# Nanobody designs against a Planctomycetota single-stranded DNA-binding protein

The target was a single-stranded DNA-binding protein from Planctomycetota, possibly one domain of it.

Target sequence: MASYNRVILLGNLVRDIELKYTTSRLAVCQNAIAVNERRKNAAGEWVDETSFVDVTFFGRTAEVVAEYLGKGSPIFVEGKLKQDTWEKDGQKRSKLYVIVDRMQLIGSRNESKGSGAPRPQSNGNRFADQEQHVSPDMHVSEVGDGGFIDEDMPF

Starting nanobody (VHH): QVQLVESGGGLVQAGGSLRLSCAASGRTSSIDASGWFRQAQGKEREFVATINHKSGSTYYTNSVKGRFTISRDDATNTVYLQMNSLKPEDTAIYYCAAKITERGLGGGLRKIIIYWGQGTQVTVSS

The site comprised target strands around residues 47–54 and 94–96, plus the tail ending in Phe155, and was contacted mainly by the binder's CDR3 loop. Numbering is sequential along each chain, not by an antibody scheme.

Nothing was measured in the lab: all structures and outcomes were computed. Each design changed binder residues in the baseline, the best design up to that point.

## Design 1

Tryptophan in place of Gly107, tyrosine in place of Arg110 and asparagine in place of Lys111 greatly reduced predicted binding. Gly107 had hydrogen-bonded to the backbone of target Ser94 and Leu96, while Arg110 and Lys111 formed salt bridges with target Asp150 and Glu49. No reliable pose emerged, and the changes could not be separated.

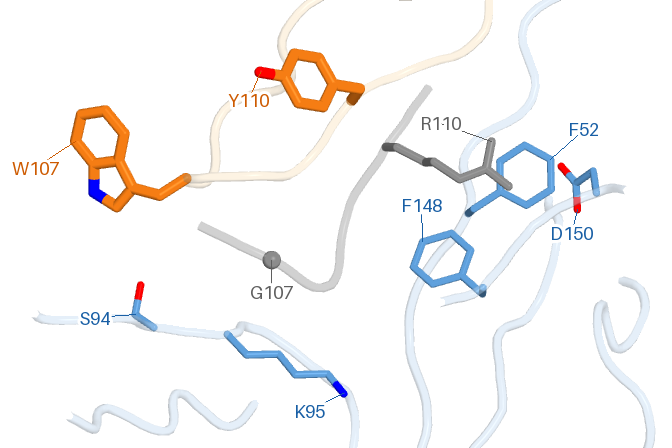
Tyr110 and Trp107 overlaid on the earlier pose near target Phe52, Ser94 and Asp150, with old side chains gray, new ones orange and target residues blue. Here and below, any dashes link polar atoms that lie close in one sampled model; a bond that most other predictions lack is treated as absent in the text.

## Design 2

Isoleucine in place of Lys99, asparagine in place of Gly107 and serine in place of Lys111 were together predicted to be very damaging. The pose became uncertain. Lys99 had hydrogen-bonded to target Phe155's backbone, which an isoleucine side chain cannot do, but the other changes may have mattered as much.

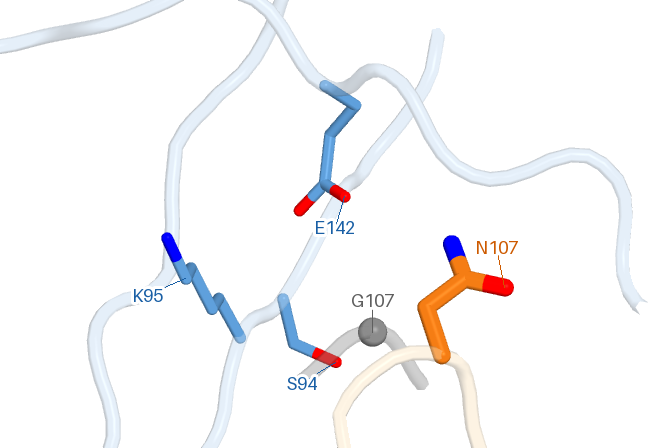
Asparagine at 107 near target Ser94 and Lys95.

## Design 3

With phenylalanine in place of Gly108 and aspartate in place of Ile112, predicted binding fell sharply. The original residues had paired backbones with target Asp54 and Thr50, respectively. Crowding at 108 or a charge beside target Phe52, where Ile112 had rested, could explain the lack of a dependable pose.

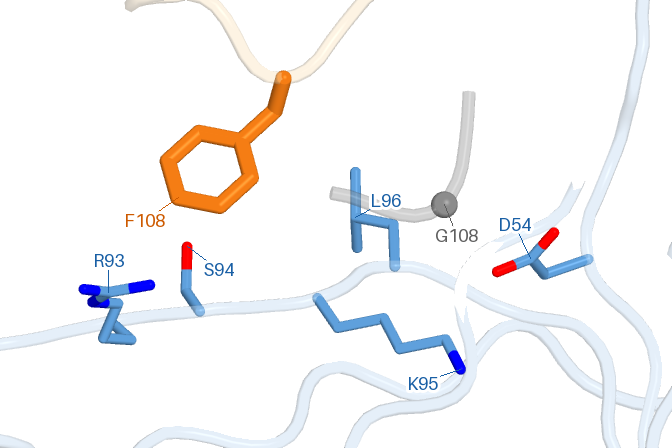
Phenylalanine at 108, overlaid on the earlier pose, near target Asp54 and Leu96.

## Design 4

Glutamine in place of Gly106 was predicted to be tolerated, with essentially no effect. Glycine had only grazed target Ser94, whereas glutamine hydrogen-bonded to it and lay against both it and target Leu96. The extra contacts brought no evident benefit, and the baseline stayed.

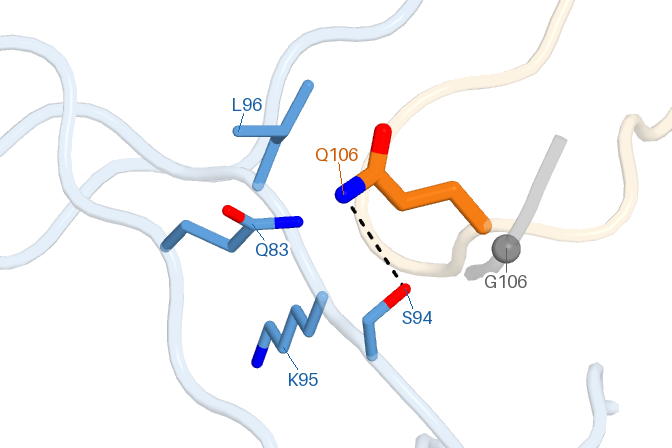
Glutamine at 106 among target Gln83, Ser94, Lys95 and Leu96.

## Design 5

Threonine in place of Ile112 reduced predicted binding. It kept the backbone bond to target Thr50 and the contact with target Phe52, but the pose shifted. The contacts alone did not explain the loss.

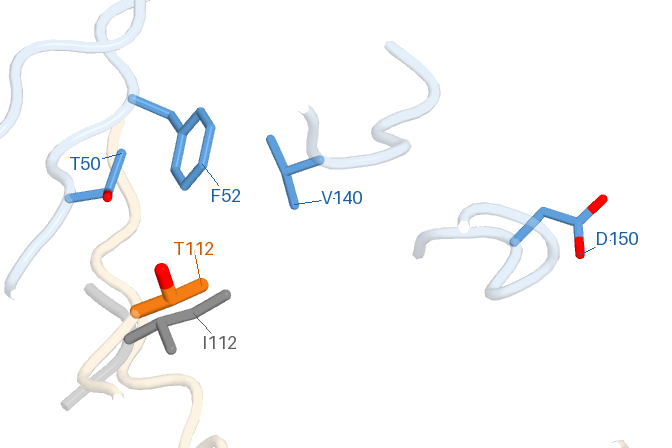
Threonine at 112 beside target Thr50 and Phe52.

## Design 6

Valine in place of Ile112, with lysine in place of Tyr115, was predicted to be severely damaging and left no credible pose. The old side chains had covered target Phe52 and Val47, respectively, so weaker hydrophobic packing at either spot was a possible cause.

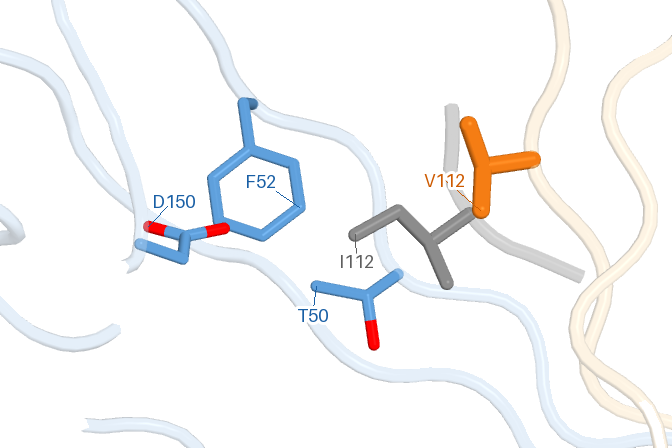
Valine at 112, overlaid on the earlier pose, near target Thr50 and Phe52.

## Design 7

Tyrosine in place of Ile114 greatly reduced predicted binding on its own. Isoleucine had linked both parts of the site, its backbone bonding to target Asp48 and its side chain touching target Phe155. The larger ring may not have fitted, though no trustworthy pose was available to confirm this.

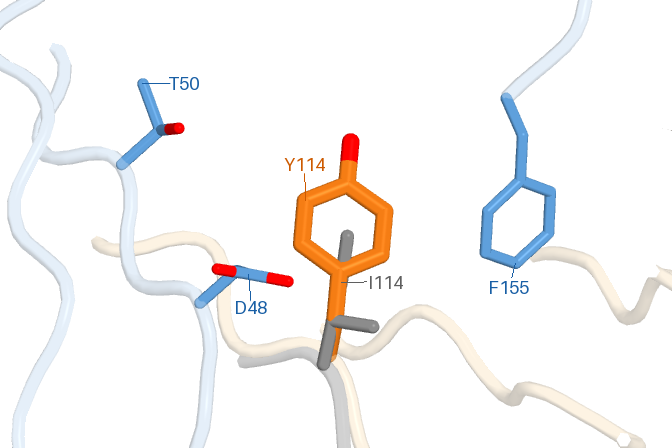
Tyrosine at 114 near target Asp48, Thr50 and Phe155.

## Design 8

Predicted binding dropped steeply with asparagine in place of Ser34, tryptophan in place of Gly108 and tyrosine in place of Arg110. Ser34, in CDR1, had scarcely reached target Phe155. Bulk at the backbone pairing with target Asp54 was one plausible cause, but the complex was too uncertain to tell.

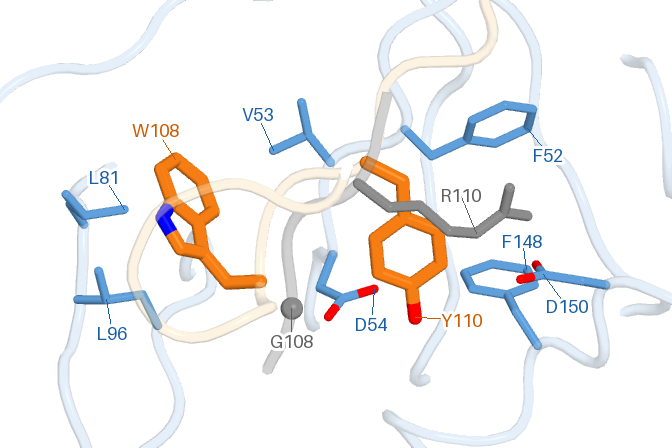
Tyr110 and Trp108 near target Phe52, Asp54 and Leu96.

## Design 9

Phenylalanine in place of Ala98 and isoleucine in place of Leu109 were jointly predicted to be highly damaging. Ala98 had only brushed target Phe155, while Leu109 sat against target Val53 and Leu96. Either the added ring or the altered branching might have upset the fit, which could no longer be modelled reliably.

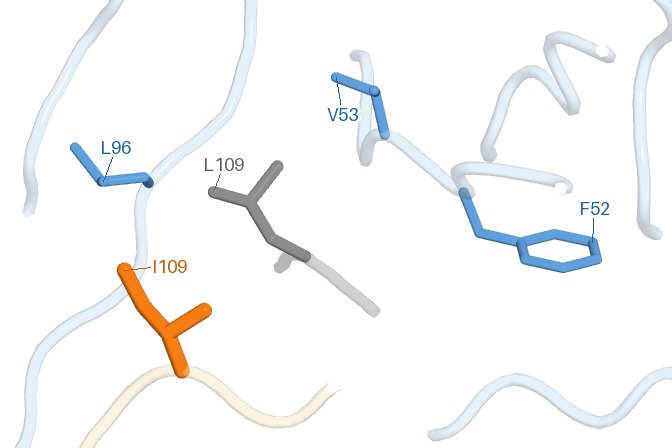
Isoleucine at 109, overlaid on the earlier pose, near target Val53 and Leu96.

## Design 10

Glutamate in place of Arg110 and glycine in place of Tyr115 left predicted binding much reduced, without a convincing pose. The first put a like charge where target Asp150 had found a salt-bridge partner, and the second removed the ring covering target Val47. Either could have contributed.

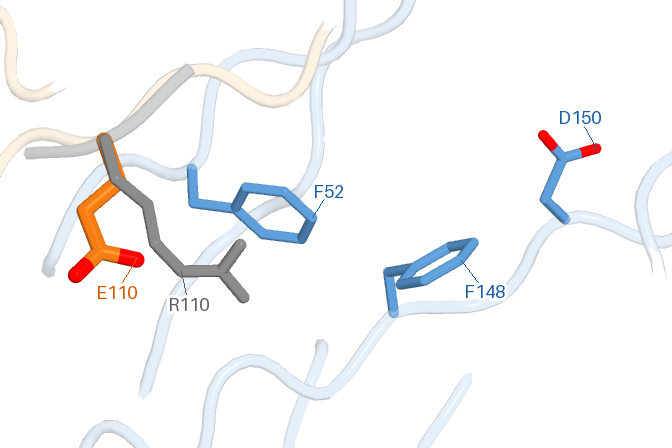
Glutamate at 110 near target Phe52, Phe148 and Asp150.

## Design 11

Glutamine in place of Gly106, phenylalanine in place of Leu109 and threonine in place of Ile112 improved predicted binding, and all three entered the baseline. Gln106 again engaged target Ser94 and Leu96. Phe109 kept the contact with target Val53 but touched Ser51 instead of Leu96, and Thr112 retained isoleucine's partners.

Alone, Gln106 had been neutral and Thr112 harmful. This suggested a benefit from Phe109 or from the combination, but Phe109 was never tested by itself.

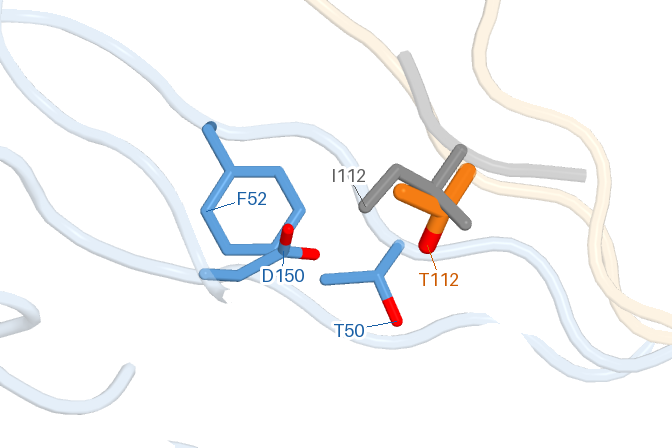
Threonine at 112 with target Thr50, Phe52 and Asp150.

## Design 12

Tyrosine in place of Arg110 was predicted to be advantageous and was carried forward. It gave up the salt bridge to target Asp150 and contact with Phe148, kept the backbone bond and packing with target Phe52, and reached target Gly147. Binder Arg103 gained a hydrogen bond to that glycine's backbone, and Gln106 met target Lys95.

An aromatic neighbor may have suited target Phe52 better. The losses in designs 1 and 8 therefore probably reflected their other changes or the older baseline.

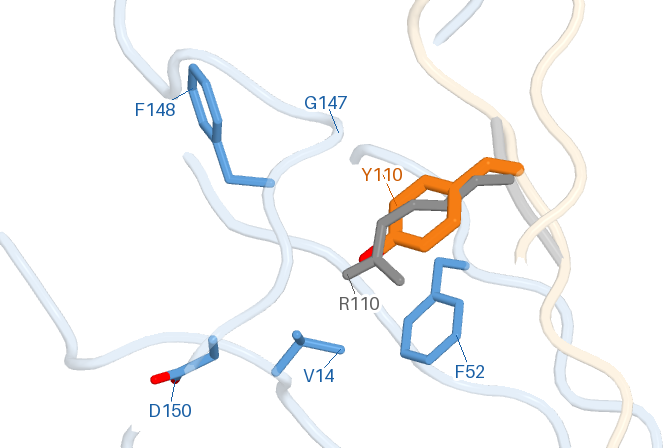
Tyrosine at 110 near target Phe52, Gly147, Phe148 and Asp150.

## Design 13

Predicted binding improved with isoleucine in place of Thr50 and aspartate in place of Asn52, both in CDR2, and the pair joined the baseline. Ile50 lay against target Pro154 and Phe155 as threonine had, perhaps matching these nonpolar residues better. Asp52 lightly touched Pro154, where asparagine had made no lasting contact.

Binder Ala33 also came against both tail residues, binder Phe47 switched from target Pro154 to Met153, and Arg103 lost its new hydrogen bond. Neither change could be credited separately.

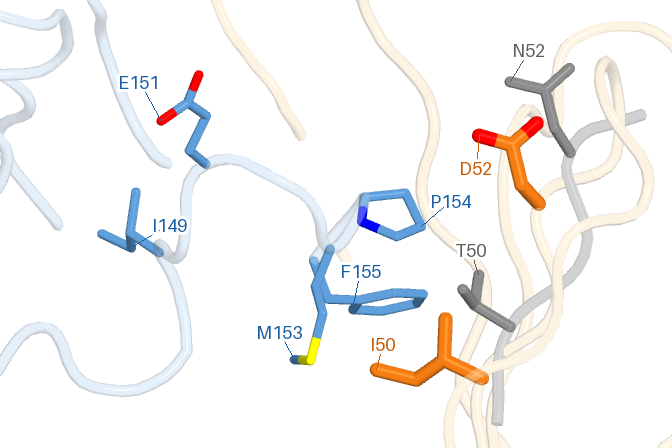
Ile50 and Asp52 near target Met153, Pro154 and Phe155.

## Design 14

Arginine in place of Gly108 was predicted to be very damaging. Although a positive charge might seem to suit target Asp54, glycine's bond to it had run between backbones. The loss of a reliable pose suggested little room for a side chain.

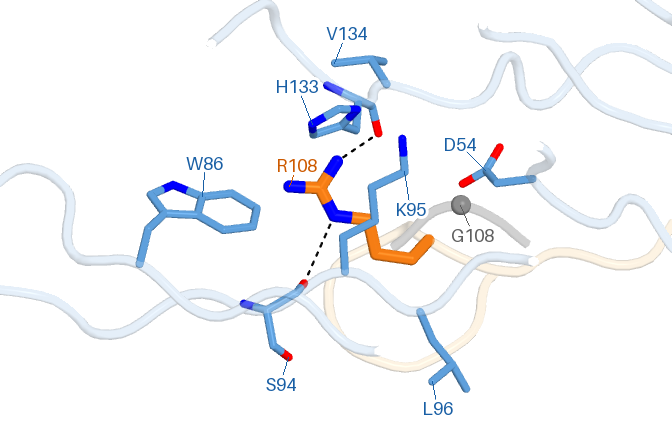
Arginine at 108 near target Asp54, Trp86 and Leu96.

## Design 15

Leucine in place of Tyr59 and aspartate in place of Phe109 sharply reduced predicted binding, leaving the pose unresolved. Tyr59, in CDR2, had hydrogen-bonded to target Asp152's backbone and lain along target residues 152–154. Leucine lacked its hydroxyl, while aspartate removed the ring beside target Ser51 and Val53.

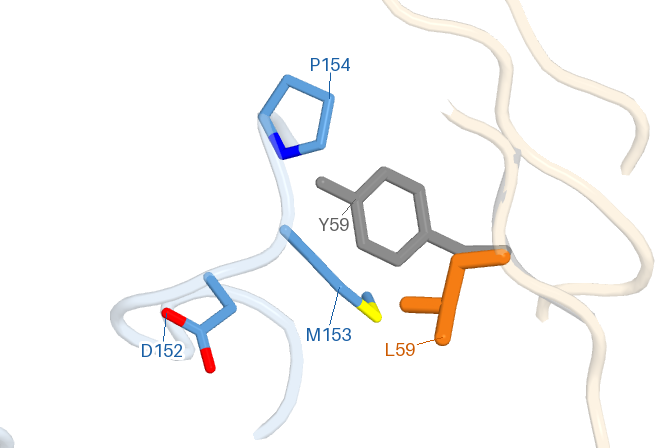
Leucine at 59, overlaid on the earlier pose, near target Asp152, Met153 and Pro154.

## Design 16

By itself, aspartate in place of Phe109 was also predicted to be severely damaging, with no dependable pose. A short, charged side chain was probably a poor partner for hydrophobic target Val53. This change could account for design 15, leaving leucine's effect at 59 unknown.

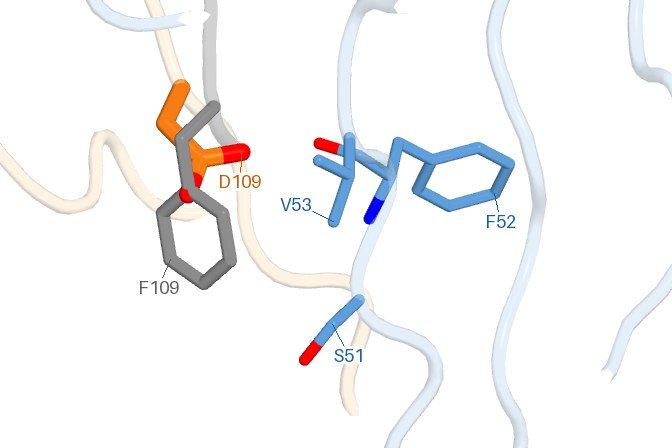
Aspartate at 109, overlaid on the earlier pose, near target Ser51 and Val53.

## Design 17

With arginine in place of Tyr59 and histidine in place of Gly108, predicted binding was far lower and the pose uncertain. Both the packing on the target's tail and the pairing with target Asp54 were at stake. Design 14 made position 108 a suspect without clearing position 59.

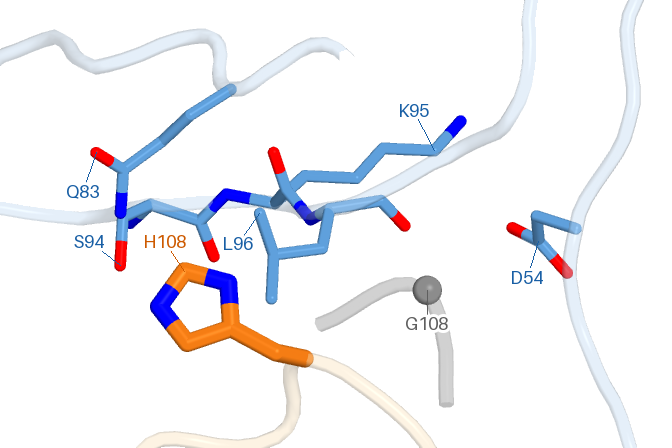
Histidine at 108, overlaid on the earlier pose, near target Asp54, Ser94 and Leu96.

## Design 18

Asparagine in place of Gly108 greatly reduced predicted binding. Even this modest, uncharged side chain left no convincing pose. Pairing with target Asp54 may have required glycine's small size or its unusual backbone freedom.

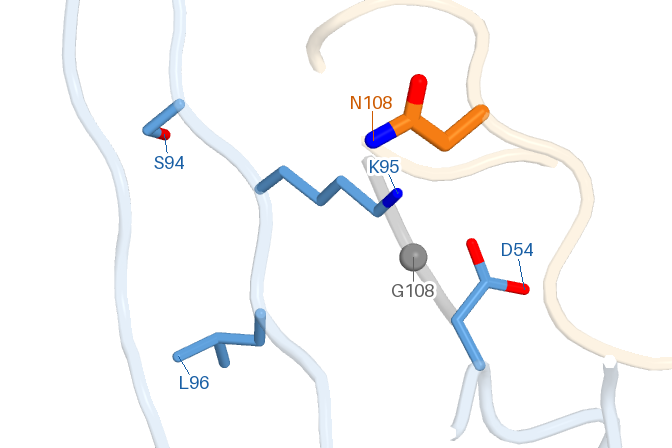
Asparagine at 108, overlaid on the earlier pose, near target Asp54, Lys95 and Leu96.

## The best design

Design 13 was best overall, carrying Ile50, Asp52, Gln106, Phe109, Tyr110 and Thr112. Its predicted binding was much improved over the start, although the modelled interface was only moderately confident.

Final sequence: QVQLVESGGGLVQAGGSLRLSCAASGRTSSIDASGWFRQAQGKEREFVAIIDHKSGSTYYTNSVKGRFTISRDDATNTVYLQMNSLKPEDTAIYYCAAKITERGLQGGFYKTIIYWGQGTQVTVSS

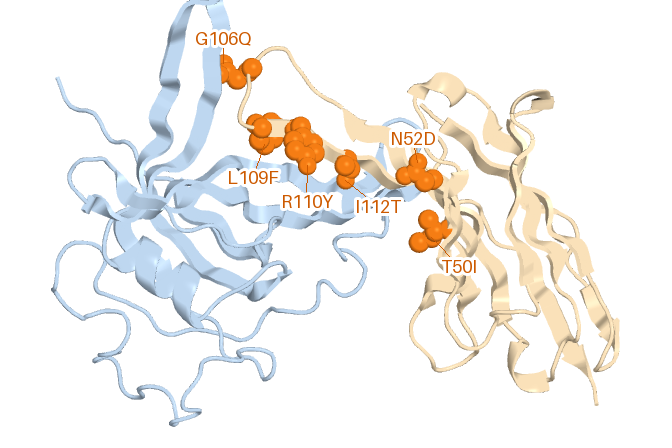
The final complex, with the target pale blue, the binder pale orange and side chains differing from the start as orange spheres.

## What the target wanted

The predictions favored a CDR3 that paired like an extra strand, with binder positions 108, 110, 112 and 114 bonding to the backbone of target Asp54, Phe52, Thr50 and Asp48. They preferred glycine at 108, a hydrophobic residue at 109 and tyrosine over arginine at 110. Gln106 and Thr112 were supported only in combination with Phe109.

The target's tail was held by largely nonpolar binder side chains, including Phe37, Phe47, Ile50, Tyr59 and Ile114, with Lys99 adding a hydrogen bond.

The clearest changes to avoid, by these predictions, were replacing Gly108, placing aspartate at 109 and placing tyrosine at 114. Keeping Tyr59, Lys99, Gly107, Lys111 and Tyr115 also looked prudent, though each was changed only alongside other residues.